# Reading mutations in a minibinder for a BON domain protein

The starting design is a 91-residue minibinder against a BON domain-containing protein from the Terrabacteria group. All structures and mutation effects here are computed predictions, not measurements.

Target: MQDMAELDRYRVTLTTGGAVVMQGAWSNRETGQRKFRSWIGSYGGISEARVVLTERAVDGVEKVLMEWPEA

Starting design: NNADEDQRREIPLLAVTKTKAQRRAFLKVLAKNMGLPIEFDPDSEGISFSAATIKRALRIIKRLIKEKKVSKKDAEILKGVIKNIKEALAQ

Folding the sequences together gives this model.
Amino acid sequence: MQDMAELDRYRVTLTTGGAVVMQGAWSNRETGQRKFRSWIGSYGGISEARVVLTERAVDGVEKVLMEWPEA
Amino acid sequence: NNADEDQRREIPLLAVTKTKAQRRAFLKVLAKNMGLPIEFDPDSEGISFSAATIKRALRIIKRLIKEKKVSKKDAEILKGVIKNIKEALAQ
Repeated sequence: MQDMAELDRYRVTLTTGGAVVMQGAWSNRETGQRKFRSWIGSYGGISEARVVLTERAVDGVEKVLMEWPEA
Repeated sequence: NNADEDQRREIPLLAVTKTKAQRRAFLKVLAKNMGLPIEFDPDSEGISFSAATIKRALRIIKRLIKEKKVSKKDAEILKGVIKNIKEALAQ
């Protein structure tokens, strides 16, 4: 089955206090990286904010490419 | 376990804001009342929210209308957003 990996390959997720607030998904890595940095700038002042960029492989497995704050 | 589902479930921005007017009014609420300023550009079409976030936005919008803290024009537009949210959550 053709899944969303090709269309929504790169995902940025904002959580606050461990709760998911919003996500964005794009097919372009550069867009995903730009949004990752933008969301840190926009939302990094929120208490317990975390921003994570993931890539979804063809098999549906997501791997973390970047996260803020860094582990 | 509905709380866990509300964290995983995604509600697209474009599902709840079907016109430019609805989108502008909704994003203004997010920025002013939830601390979530979003610049809308072509890449913003890929944005979705947790159902939990959407439910919080719904409560805030209803309160703003009831307390007359938005213009009459924005209130009418936001009533459309409320309808869209309820439809999206019912899916």

The binder's second strand and its flanking residues run along the target's V20–A25 strand, joined by backbone hydrogen bonds. A binder loop, L36–I38, rests on target V21, M22 and Y43, while binder D41 and D43 form salt bridges with target K35 and R34, respectively.

Mutations always refer to the binder. Each variant is built on and compared with the baseline, the best design so far.

## Variant 1

First-strand E10 forms a salt bridge with target R11, loop residue I38 touches target M22, and second-strand S50 hydrogen-bonds to target V20 and V21. Is E10A+I38W+S50N predicted to at least match the baseline?

Result: No, it falls far short. No reliable binding arrangement emerges, so the cause is unclear.

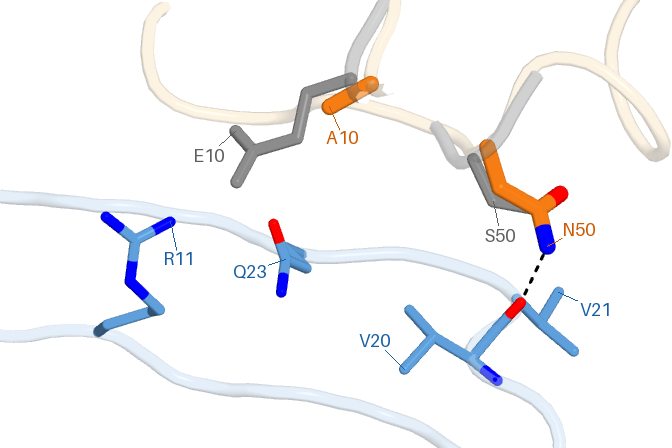
S50N and E10A near target R11, V20, V21 and Q23, with old side chains gray, new ones orange and target residues blue. Each close-up shows one of several predicted models, with close polar atoms joined by dashes; the text follows the consensus of the predictions, so the two can differ.

## Variant 2

E10 pairs with target R11, and second-strand F49 lies against target M22. Would predicted binding suffer with E10K+F49I?

Result: Yes, severely. K10 contacts target Q23 instead, I49 only grazes target V21 and M22, and S50 gains packing on V21 as T53 loses it. Isoleucine may fill the aromatic ring's space poorly.

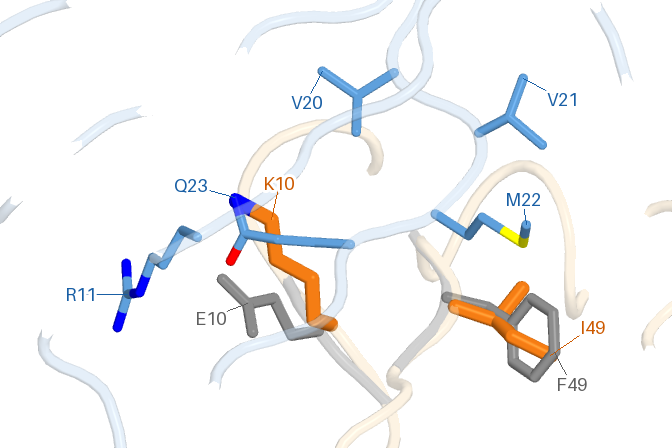
E10K and F49I with target R11, V20, V21, M22 and Q23.

## Variant 3

Loop residue L36 touches target V21 and Y43, second-strand I47 touches target W39, and E10 pairs with target R11. Does E10Q+L36Y+I47F push predicted affinity up or down?

Result: Sharply down. The complex is too uncertain to single out any mutation.

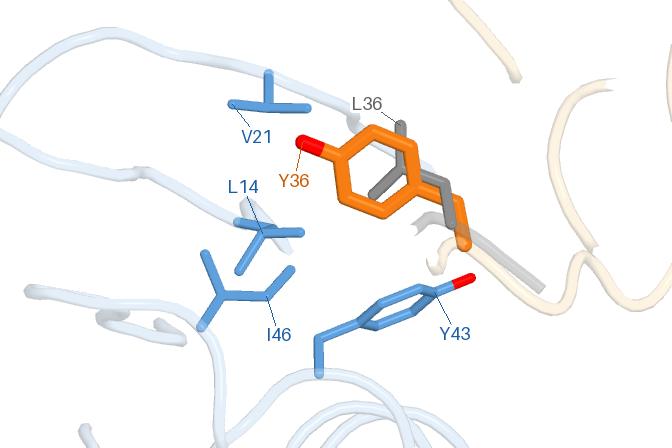
L36Y with target L14, V21, Y43 and I46.

## Variant 4

Helical G46 makes a backbone hydrogen bond with target A25, I47 touches target W39, and E10 pairs with target R11. What happens to modelled binding with E10R+G46K+I47Y?

Result: It increases, and this becomes the baseline. R10 trades its salt bridge for packing on target V20 and Q23, plus a hydrogen bond to Q23. K46 keeps the backbone bond and reaches target W26. Y47 lies against target W26 and W39 and hydrogen-bonds to target K35 and W39. Tyrosine's ring and hydroxyl plausibly suit this aromatic yet partly polar site, though the three mutations cannot be credited separately.

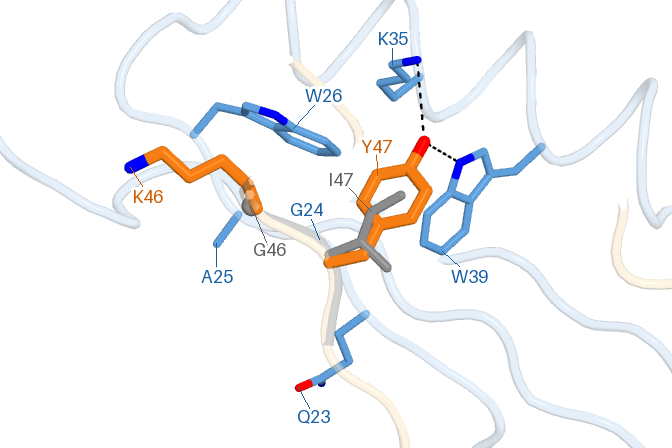
I47Y and G46K with target A25, W26, K35 and W39.

## Variant 5

I38 touches target M22, while Y47 engages target W26, K35 and W39. How does I38S+Y47G affect predicted affinity?

Result: It decreases greatly, and the binder has no dependable placement. Both mutations remove nonpolar surface, and glycine may also loosen the strand.

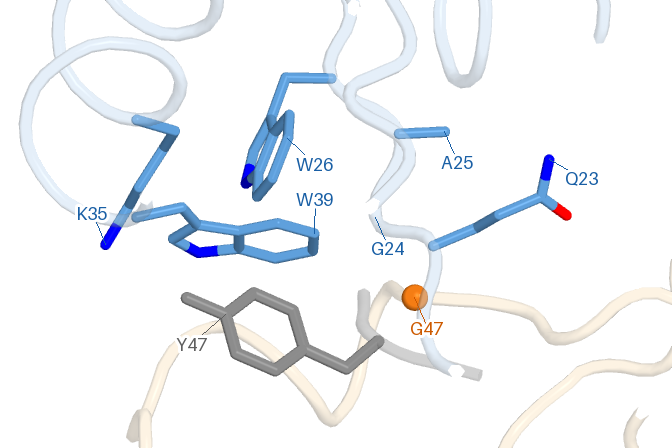
Y47G with target W26, K35 and W39.

## Variant 6

First-helix Q7 touches target A19 and hydrogen-bonds to the backbone of target V20. L36 sits on target V21 and Y43. Does Q7F+L36Q improve predicted recognition?

Result: No, it worsens greatly, leaving no trustworthy complex. Phenylalanine cannot make a side-chain hydrogen bond, and glutamine brings polarity to an oily patch. Either could contribute.

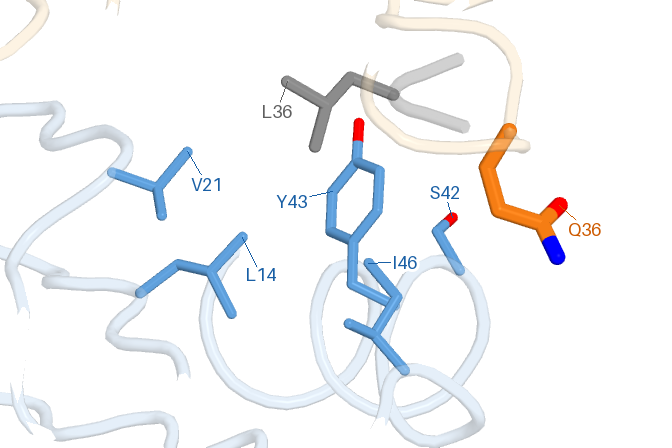
L36Q with target L14, V21, Y43 and I46.

## Variant 7

R10 contacts target V20 and Q23, and F49 contacts target M22. Is R10Y+F49Q expected to be at least as good as the baseline?

Result: No, it is far weaker. Y10 reproduces arginine's contacts and Q49 still touches M22, but K46 loses its hold on target A25 and W26. Polar glutamine may be a poor partner for methionine, even while in contact.

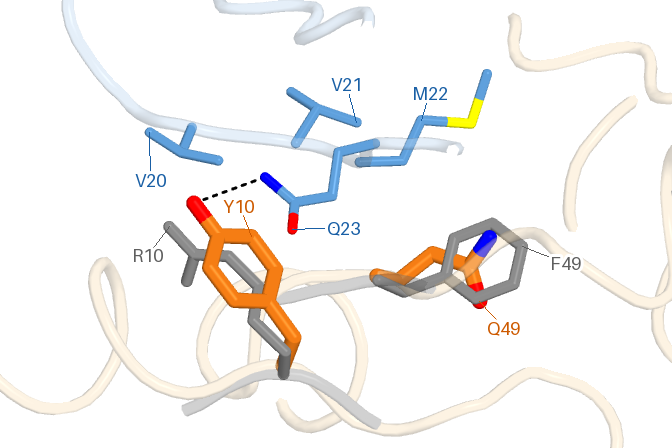
R10Y and F49Q with target V20, V21, M22 and Q23.

## Variant 8

Q7 contacts target A19 and V20, L36 target V21 and Y43, and K46 target A25 and W26. Would Q7K+L36M+K46F hurt modelled binding?

Result: Yes, badly. K7 finds no stable partner, M36 exchanges target Y43 for M22, and F46 keeps W26 but loses the backbone bond to A25. Y47 gains target M22, which apparently cannot offset these losses.

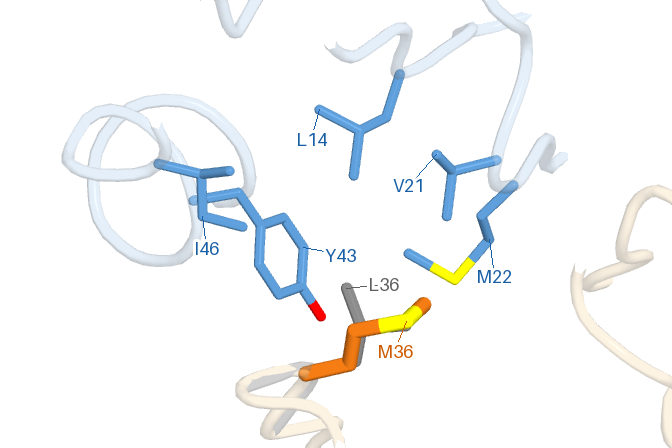
L36M with target V21, M22 and Y43.

## Variant 9

Y47 hydrogen-bonds to target K35 and W39. T53, in the fourth helix, touches target V21 and bonds to its backbone. Which way does Y47F+T53M move predicted affinity?

Result: Far down, with no reliable docking. Each mutation removes a hydroxyl, suggesting that at least one of these hydrogen-bonding groups matters.

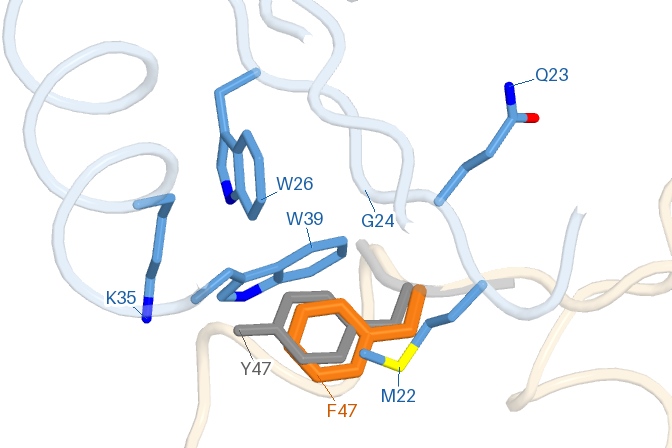
Y47F with target W26, K35 and W39.

## Variant 10

Q7 contacts target A19 and V20, I38 target M22, and Y47 target W26, K35 and W39. What does Q7H+I38L+Y47N do to expected binding?

Result: It decreases steeply, and the binder's position is uncertain. Asparagine may be too small to replace tyrosine, but its effect is not isolated.

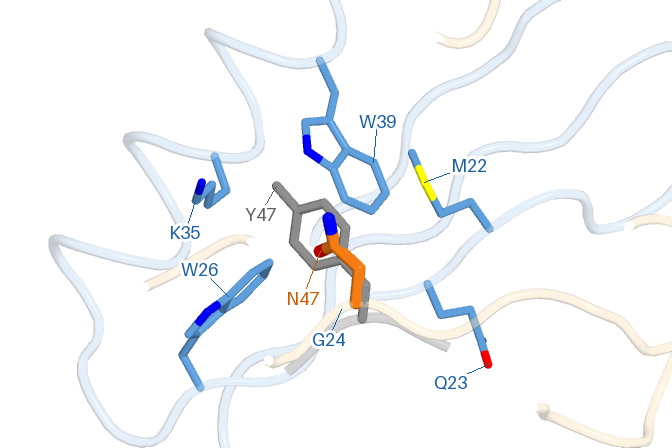
Y47N with target W26, K35 and W39.

## Variant 11

Loop residue G35 brushes target Y43 and I46, F49 touches target M22, and S50 bonds to target V20 and V21. What is the predicted effect of G35Y+F49Y+S50Y?

Result: Affinity drops greatly, with no convincing complex. Tyrosines replacing tiny glycine and serine may crowd the interface.

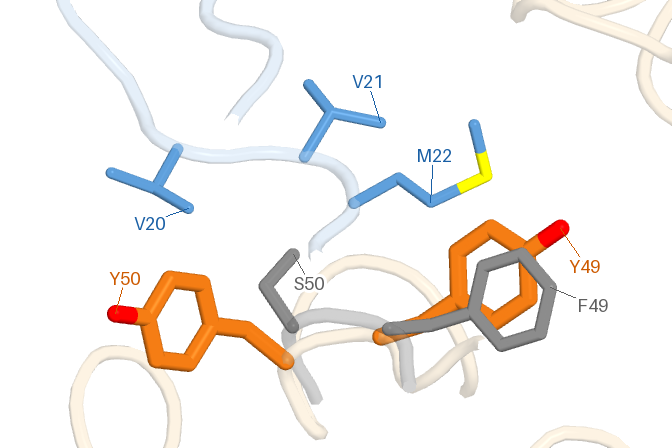
S50Y and F49Y with target V20, V21 and M22.

## Variant 12

K46 contacts target A25 and W26, while second-strand S48 makes a backbone hydrogen bond with target Q23. Does K46M+S48Q improve modelled recognition?

Result: No, it worsens. Q48 preserves the backbone bond, but M46 only skims target Q23 through W26. Looser contact at this end of the paired strands is a likely cause.

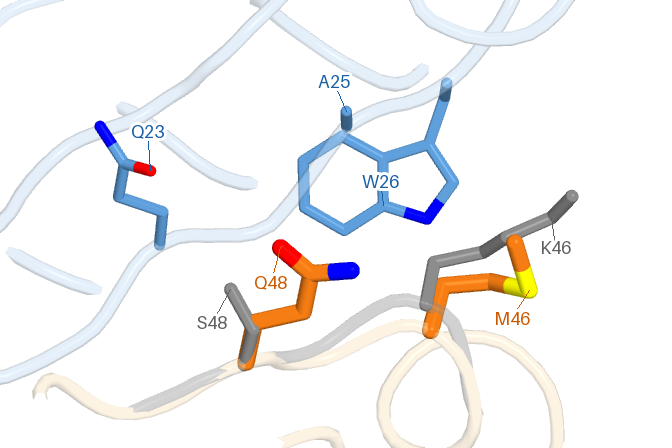
K46M and S48Q with target Q23, A25 and W26.

## Variant 13

R10 touches target V20 and hydrogen-bonds to target Q23, and I38 touches target M22. Is R10K+I38W predicted to equal or beat the baseline?

Result: No, it trails by a wide margin. K10 keeps the packing without the hydrogen bond. W38 leaves M22, which Y47 now touches, and merely grazes target S42 and Y43. P37 loses its bond to target Y43, and D43 its bonds to target W26 and R34. Bulky tryptophan may displace the loop and the neighbouring helix.

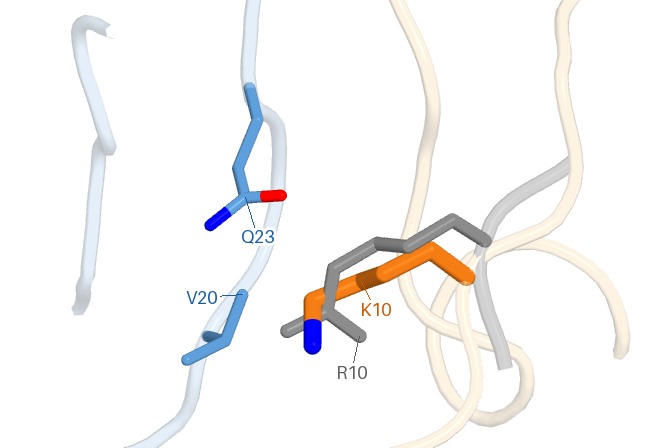
R10K with target V20 and Q23.

## Variant 14

Y47 engages target W26, K35 and W39, and F49 touches target M22. Would computed binding suffer with Y47W+F49Y?

Result: Yes, heavily, and no dependable arrangement remains. Both positions stay aromatic, so exact size and polar-group placement may matter.

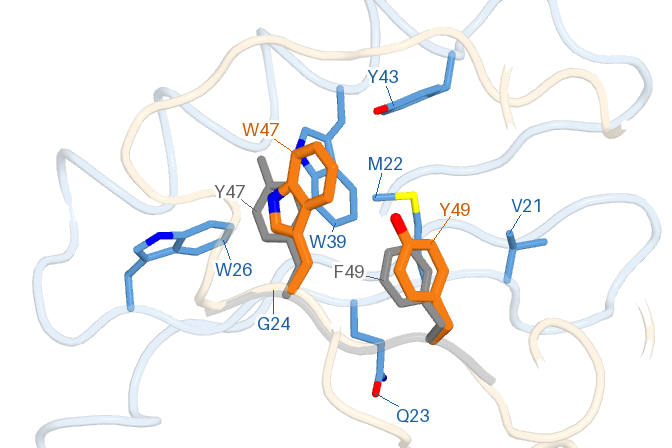
Y47W and F49Y with target M22, W26 and W39.

## Variant 15

I38 touches target M22, and T53 packs and hydrogen-bonds with target V21. Does I38A+T53N raise or lower predicted affinity?

Result: It lowers it sharply, leaving the complex unresolved. Both replacements give up branched side chains that may fit these nonpolar neighbours snugly.

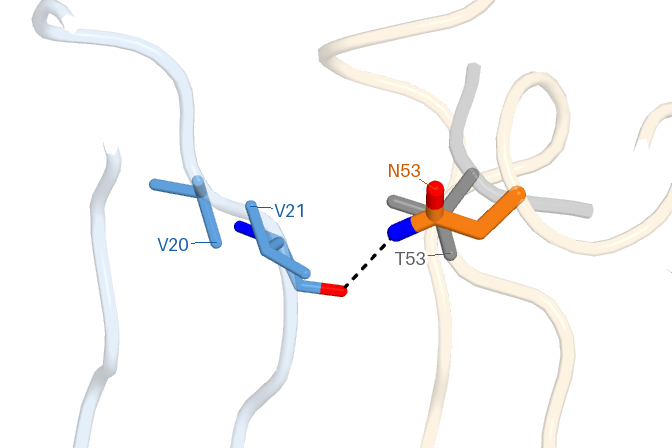
T53N with target V20 and V21.

## Variant 16

R10 touches target V20 and hydrogen-bonds to target Q23. A31, in the second helix, has no lasting target contact. What happens to predicted binding with R10M+A31E?

Result: It increases, making this the baseline. M10 gives up the hydrogen bond but packs against target V20, M22 and Q23. Y47 also gains M22, while K46 loses its backbone bond to target A25. Flexible, nonpolar methionine probably suits this patch. E31 makes no stable target contact, though an indirect contribution remains possible.

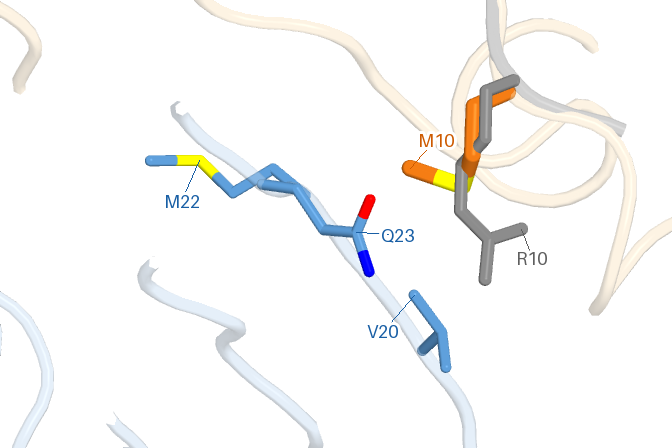
R10M with target V20, M22 and Q23.

## What this target wants from a binder

Variant 16 is best overall, carrying E10M+A31E+G46K+I47Y relative to the start. It is predicted to bind far better, with a confidently modelled interface.

Final design: NNADEDQRRMIPLLAVTKTKAQRRAFLKVLEKNMGLPIEFDPDSEKYSFSAATIKRALRIIKRLIKEKKVSKKDAEILKGVIKNIKEALAQ

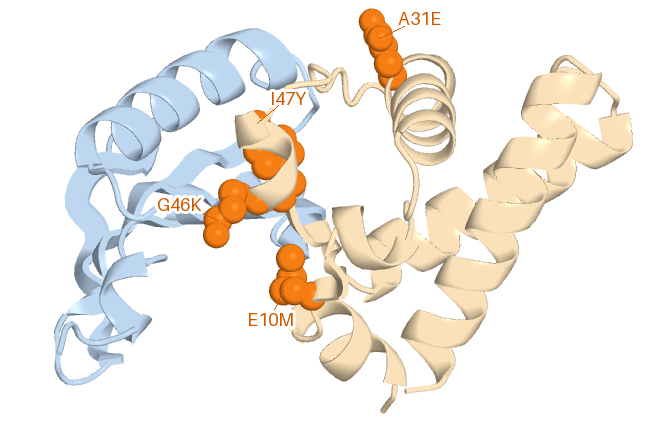
The final complex, with the target pale blue, the binder pale orange and side chains that differ from the start as orange spheres.

The predictions favor a binder strand paired with the target's through S48 and S50, with Q7 and T53 hydrogen-bonding to the backbone of target V20 and V21. Around it, they favor nonpolar side chains: M10, I38 and F49 on target M22, and L36 and P37 on target Y43.

At binder position 47 they favor tyrosine, which packs against target M22, W26 and W39 and hydrogen-bonds to target K35 and W39. Complementary charges complete the final model: binder D43 meets target R34 and K35, and binder K46 meets target D8 while lying against target A25 and W26.

The predictions disfavor bulk at binder positions 38 and 50, polar replacements for L36 or F49, and the tested substitutions for Q7, K46, Y47 and T53. Because every variant combines mutations, these preferences for individual positions remain inferences.